# Side chains for a minibinder against a YdeI/OmpD-associated protein

Our target is the Actinomycetes protein annotated as Bacteriocin-protection, YdeI or OmpD-Associated.

Target sequence, possibly a single domain: MGSREMRNKKGALRARAPEMPADVKLELEQRGLRADFDHRPSYQRNDYLNWITRAERNEIRQKRLKQMLDELEKGGVFMRADHPASRK

Starting minibinder: VEPVDMSEEELEKMAEKVFKEEIGPEVDLSKKDLKKLAKKAKEKFMKYYRRFKKEDPEPQDEDFWKRIFLQFADEEVAKFQKKLAKKKKQ

A model of the two together, with the target as the first chain:
């Protein structure tokens, strides 16, 4: 684990993680992706939740939620970018 | 505080600064190699940014972009270091 990864973990630990909304929790459980979400680095989990919850309209929220679920199912992708360390 | 859109110029400057400050000190590579990797990581990140904004135009904060750019930068450095290691073994 490099020094940069350690700094990111400390930053994420100091920042309060957003609480997981009930709809996000339900969808993760229904698709069997809760473990996949939990195994992502803290900064990715926080980024996903913040991104989803900041959506100004439900249409955008559902699009972001679907994107997260698809990326968790595929593995190795974060926010449409390749992330090989997150491969299943 | 709500995120404010960054211009492409601002994002390019952010990428250059982040690579120099956060990647350069952490790796044992020549100045020439670091400059090349920084340029390549920035170019790939900017192509990604344009695709992202096309699909999701709402602003994201600078730290969001910084974290993603670092993934591109880490990948470019890792590929280069793997190539160097193979040459030494040969």
């Amino acid at each position: 684990m490099g020094s940069r990864e350690m700094r990111n973990k400390k930053g994420a630990l100091r920042a309060r993680a957003p609480e997981m909304p009930a709809d996000v929790k339900l969808e993760l459980e229904q698709r069997g992706l809760r473990a996949d979400f939990d195994h992502r680095p803290s900064y990715q989990r926080n980024d996903y939740l913040n991104w989803i919850t900041r959506a100004e309209r439900n249409e955008i929220r559902q699009k972001r939620l679907k994107q997260m679920l698809d990326e968790l199912e595929k593995g190795g992708v974060f926010m449409r970018a390749d992330h090989p360390a997150s491969r299943k | 505080v709500e995120p404010v859109d960054m211009s492409e110029e601002e994002l390019e400057k952010m990428a250059e600064k982040v690579f120099k400050e956060e990647i350069g000190p952490e790796v044992d590579l020549s100045k020439k190699d670091l400059k090349k990797l920084a340029k390549k990581a920035k170019e790939k990140f900017m192509k990604y940014y344009r695709r992202f904004k096309k699909e999701d135009p709402e602003p994201q904060d600078e730290d969001f972009w910084k974290r993603i750019f670092l993934q591109f930068a880490d990948e470019e450095v890792a590929k280069f270091q793997k190539k160097l290691a193979k040459k030494k073994k040969q």

Every structure and binding effect we discuss comes from computational prediction, and none from measurement.

## The binder's third helix

We begin with L70W, in helix 3 of the binder. The starting design cannot be placed reliably on the target, so we cannot say what L70 touches. The mutant is expected to be a weaker binder. Its placement is also uncertain, leaving no contacts to explain the result, and the start remains our incumbent, the best design so far.

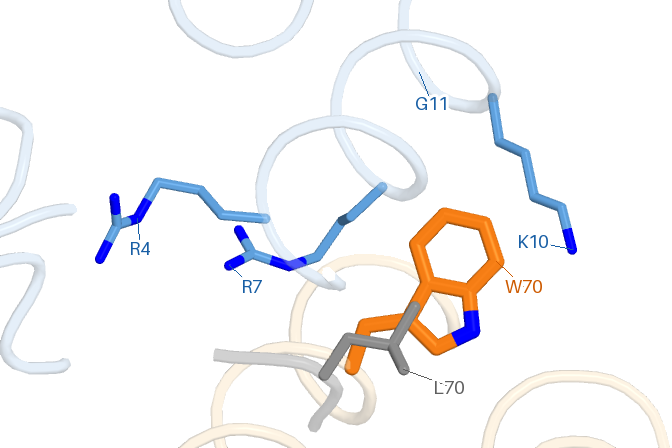
L70W, with the old side chain in gray, the new one in orange, and target residues R4, R7, K10 and G11 in blue. Throughout, dashed lines are the polar contacts of just the one model drawn; the text follows the consensus of the predictions, so the two can differ.

One turn along the helix, D74W replaces an acid of unknown contacts with a large aromatic ring. Predicted affinity stays about level. There is still no dependable picture of the complex to interpret, and we keep D74.

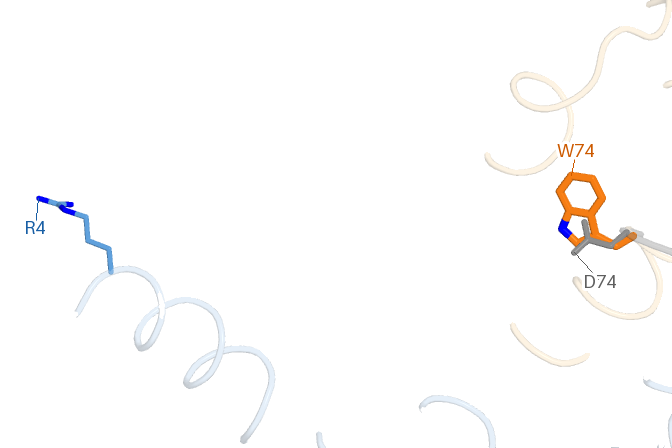
D74W, shown with target R4.

Next is Q71M, in the same helix, where the partners of the glutamine are likewise unknown. Predicted affinity rises sharply, and this mutant becomes the incumbent. We now have a well-defined complex, with M71 resting against target F78 and H83. A flexible, nonpolar side chain probably suits those rings better than a polar amide does.

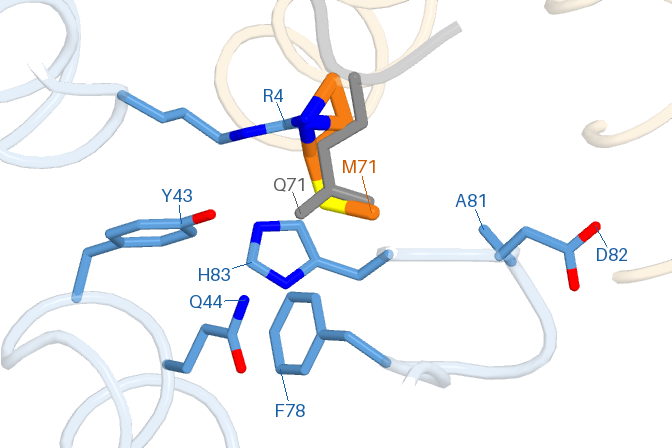
Q71M among target residues including Y43, F78 and H83.

M71K puts a lysine in place of the methionine lying against target F78 and H83. The substitution is predicted to impair binding severely, so M71 stays. The binder no longer has a trustworthy position on the target. Lysine has similar reach, but burying its charge beside those rings would likely be costly.

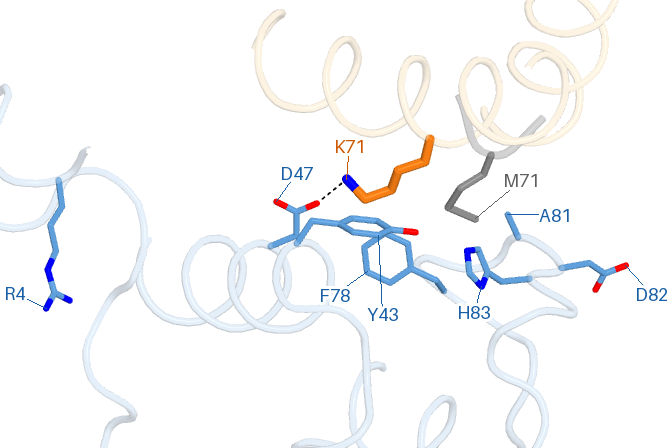
M71K, with target Y43, D47, F78 and H83 among the residues drawn.

Now consider R67E, a charge reversal in helix 3. Binder R67 forms a salt bridge with target D47, hydrogen-bonds to the backbone of target A12, and leans on target A12, L13 and Y43. We expect a far weaker binder from this mutant, and retain the arginine. No reliable complex emerges, plausibly because glutamate would repel D47 and cannot donate that hydrogen bond.

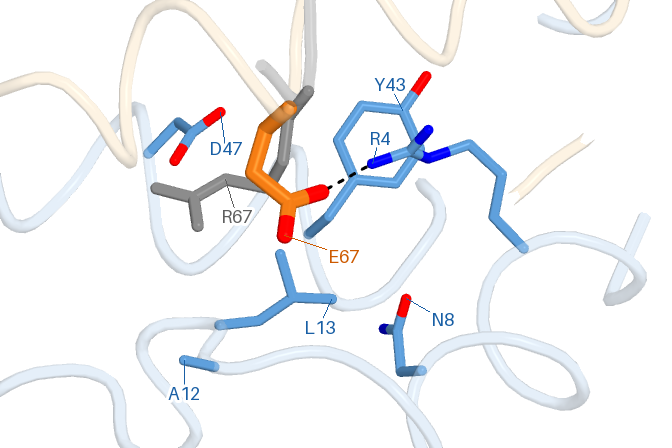
R67E beside target residues including A12, L13, Y43 and D47.

With M71V, we exchange the side chain touching target F78 and H83 for a shorter, branched one. Predicted affinity falls steeply, and the incumbent stands. The mutant's placement is unresolved, but nonpolar character alone seems insufficient here. Valine may not reach the rings, and it is also less comfortable in a helix.

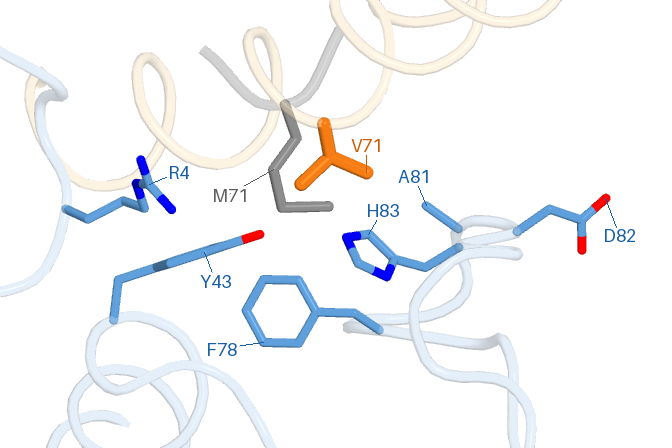
M71V near target residues including F78, A81 and H83.

## The loop before helix 3, and the helix beside it

E58D shortens an acid in the binder loop between helices 2 and 3. E58 makes a salt bridge with target R64, while also pressing against the like-charged target E56. The substitution is predicted to improve binding, and we carry it forward. D58 keeps the bridge without crowding E56, and binder P3 gains contact with target R54. The shorter acid may preserve the attraction while easing the repulsion.

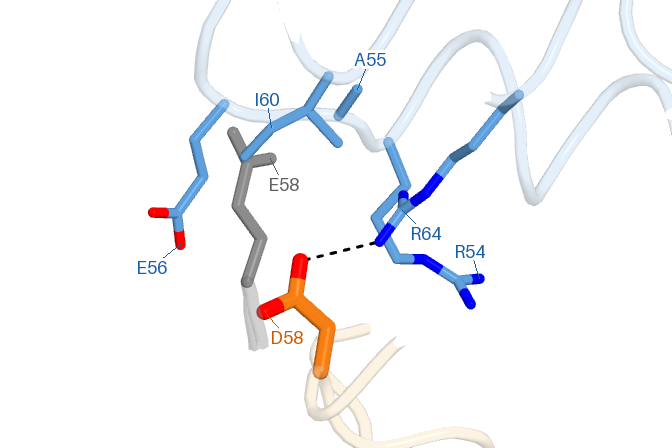
E58D with target R54, A55, E56, I60 and R64.

Back in helix 3, M71Q replaces the methionine on target F78 and H83 with glutamine, this time with D58 in the binder. Predicted affinity falls, so we keep methionine. Q71 touches H83 and hydrogen-bonds to target Y43, but both it and binder I68 are out of contact with F78. The new hydrogen bond apparently does not repay the lost nonpolar packing.

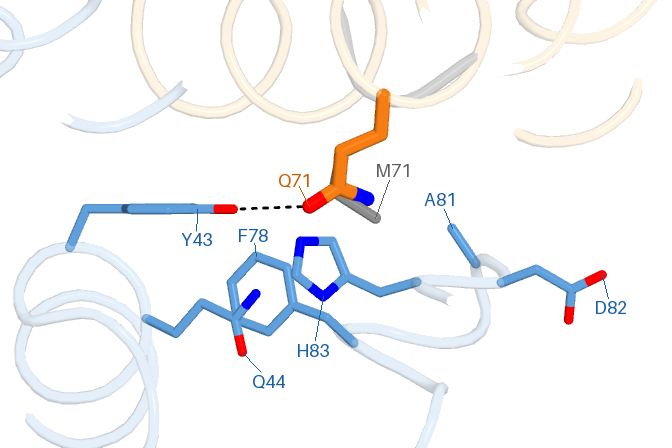
M71Q, with the old binder laid onto the new pose, near target residues including Y43, F78 and H83.

In the loop, D56I swaps an acid for a branched hydrocarbon. Binder D56 lies against target W51, hydrogen-bonds to it, and pairs with the charge of target R64. This mutant is expected to be a much weaker binder, and we set it aside. Its contacts cannot be assigned with confidence, but isoleucine can make neither polar interaction, which is the likely cost.

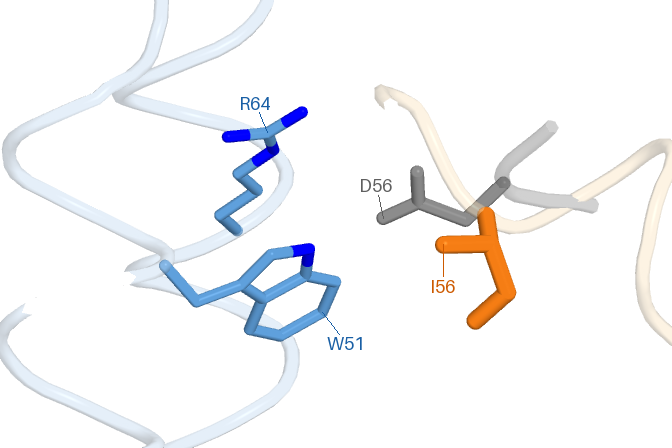
D56I beside target W51 and R64.

I68A trims a helix 3 side chain that sits against target F78. The predicted loss of affinity is large, and I68 stays. We get no dependable arrangement of the two proteins. Presumably a lone methyl group leaves too much of this nonpolar patch uncovered.

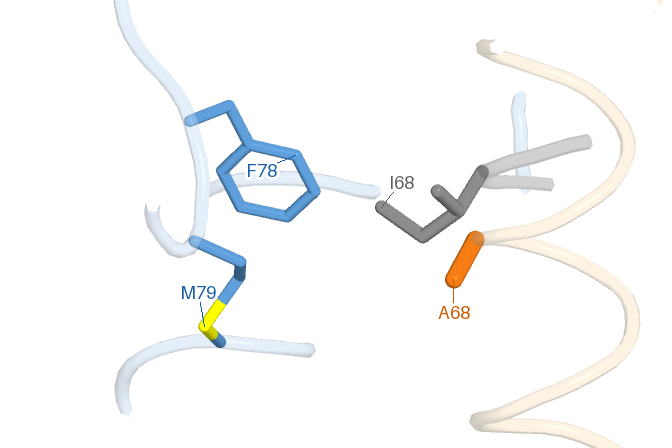
I68A with target F78 and M79.

D61P introduces proline at a binder loop position that has no persistent contact with the target. It is predicted to improve binding greatly, and joins M71 and D58 in the incumbent. P61 settles against target R54, and binder Q60 gains a hydrogen bond to the same arginine. Meanwhile, binder I68 shifts from target F78 to M79, and binder D56 loses its packing against target W51 but keeps the hydrogen bond. Proline restricts the backbone, so it may hold the loop in a useful shape, though we cannot separate that effect from the new contacts.

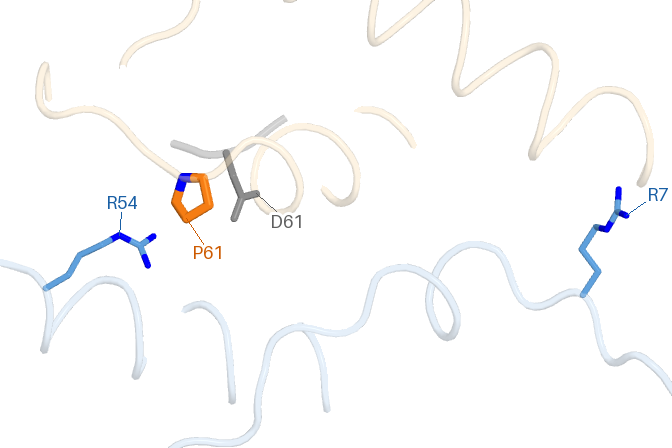
D61P, shown with target R7 and R54.

I68M offers a longer, unbranched side chain where helix 3 now touches target M79. Binding is predicted to be essentially unchanged, and the incumbent keeps isoleucine. M68 reaches both target F78 and M79. Taken with the alanine mutant, this suggests that the position needs nonpolar bulk but tolerates different shapes.

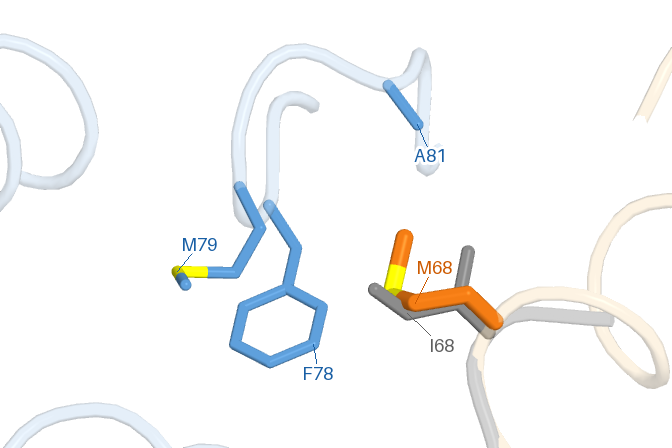
I68M with target F78, M79 and A81.

## Around the target's charged residues and L13

E2Y changes the binder's N-terminal loop, where E2 sits close to another acid, target E56. Predicted affinity hardly moves, so E2 remains. The tyrosine finds no lasting partner, while binder I68 regains contact with target F78. Any repulsion from E2 seems minor, perhaps because a chain end can move away easily.

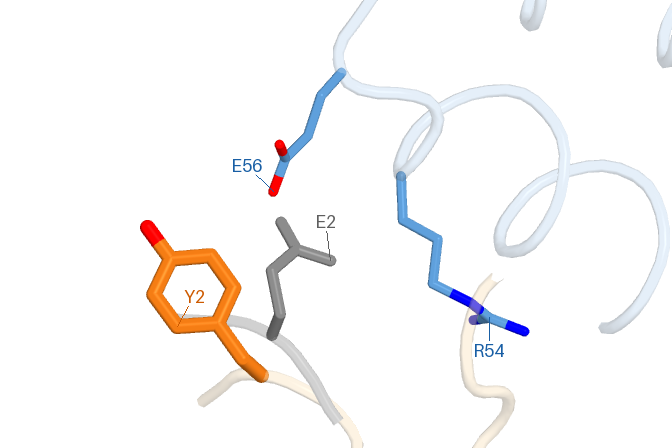
E2Y with target R54 and E56.

D56R reverses the charge of the binder loop residue that hydrogen-bonds to target W51 and forms a salt bridge with target R64. The expected result is a far weaker binder, and we retain D56. The mutant has no credible placement. Arginine would probably repel R64, and together with the isoleucine result, this points to a need for a small, negatively charged hydrogen-bond acceptor.

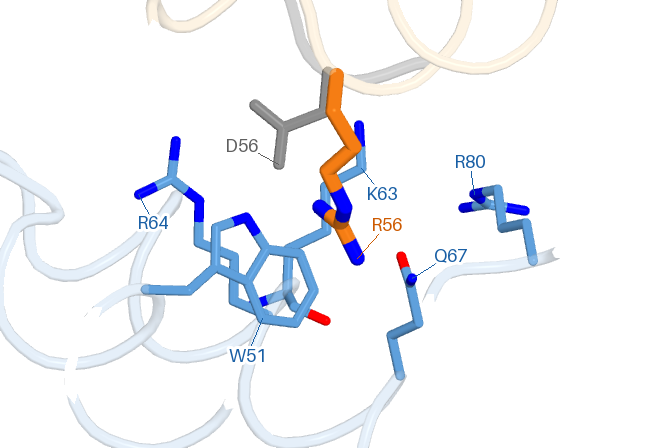
D56R, laid onto the earlier design's pose, with target W51, K63, R64, Q67 and R80.

L70H places a more polar ring in helix 3, where the leucine only grazes target L13. We see no appreciable change in predicted affinity, and leave L70 in place. H70 makes no consistent target contact, and binder E2 is no longer near target E56. The position appears to contribute little directly, although the bulkier tryptophan is predicted to impair binding in the starting design.

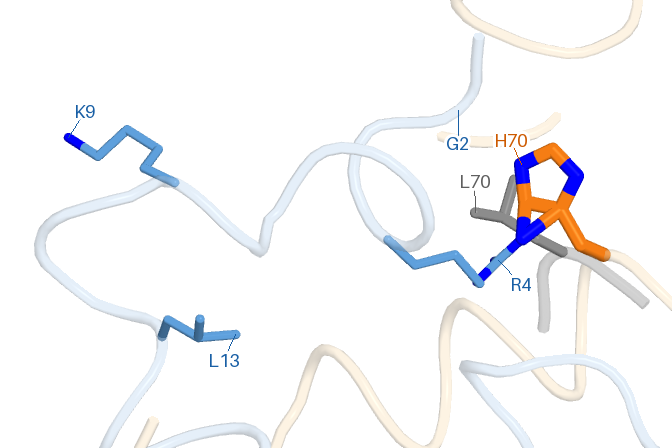
L70H with target G2, R4, K9 and L13.

In binder helix 1, E26N substitutes a neutral amide for a glutamate that lies along target R7 and forms a salt bridge with it. The mutant is expected to bind about as well as the incumbent, which we keep. N26 has no stable partner on the target. That bridge may be worth little because water competes for both charges.

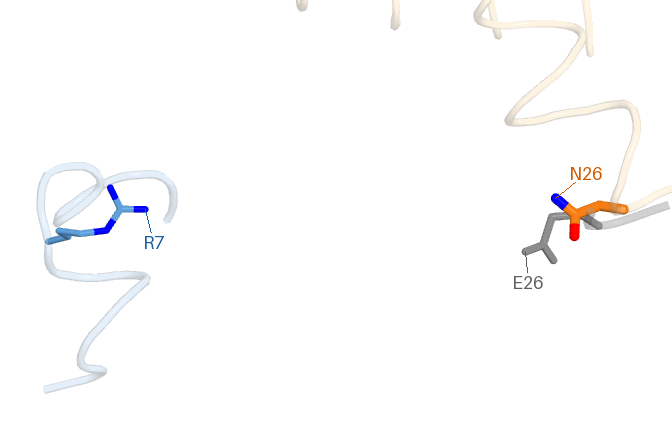
E26N with target R7.

## The interface as a whole

The best design overall carries E58D, D61P and Q71M. It is expected to be a far stronger binder than the start, and its interface is modelled with confidence.

Its sequence is: VEPVDMSEEELEKMAEKVFKEEIGPEVDLSKKDLKKLAKKAKEKFMKYYRRFKKEDPDPQPEDFWKRIFLMFADEEVAKFQKKLAKKKKQ

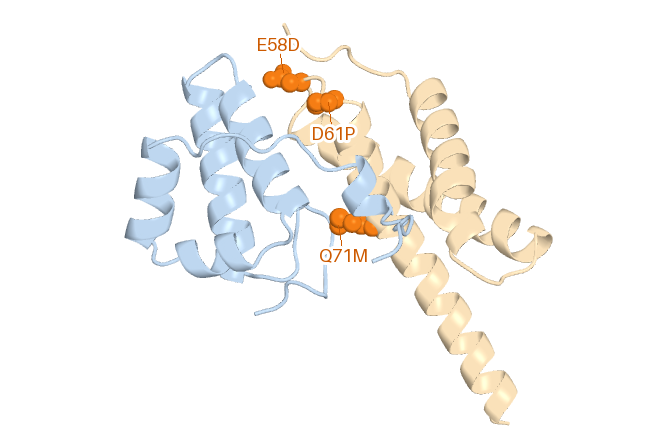
The whole complex, with the target in pale blue, the binder in pale orange, and the side chains changed by E58D, D61P and Q71M as orange spheres.

So what does this target want? In binder helix 3, the predictions favor methionine at 71 against target F78 and H83, a bulky nonpolar residue at 68 near target F78 and M79, and arginine at 67 paired with target D47. Binder F52, F64 and F72 add packing around target M79 and A81, though no mutant tests their contribution.

In the binder loop, the predictions favor aspartates at 56 and 58 facing target R64, with D56 also accepting a hydrogen bond from target W51, and proline at 61 against target R54. Binder positions 2, 26 and 70 look less demanding, apart from the caution about tryptophan at 70.

The choices to avoid, by these predictions, are lysine, valine or glutamine at binder position 71, alanine at 68, isoleucine at 56, and charge reversal at either 56 or 67.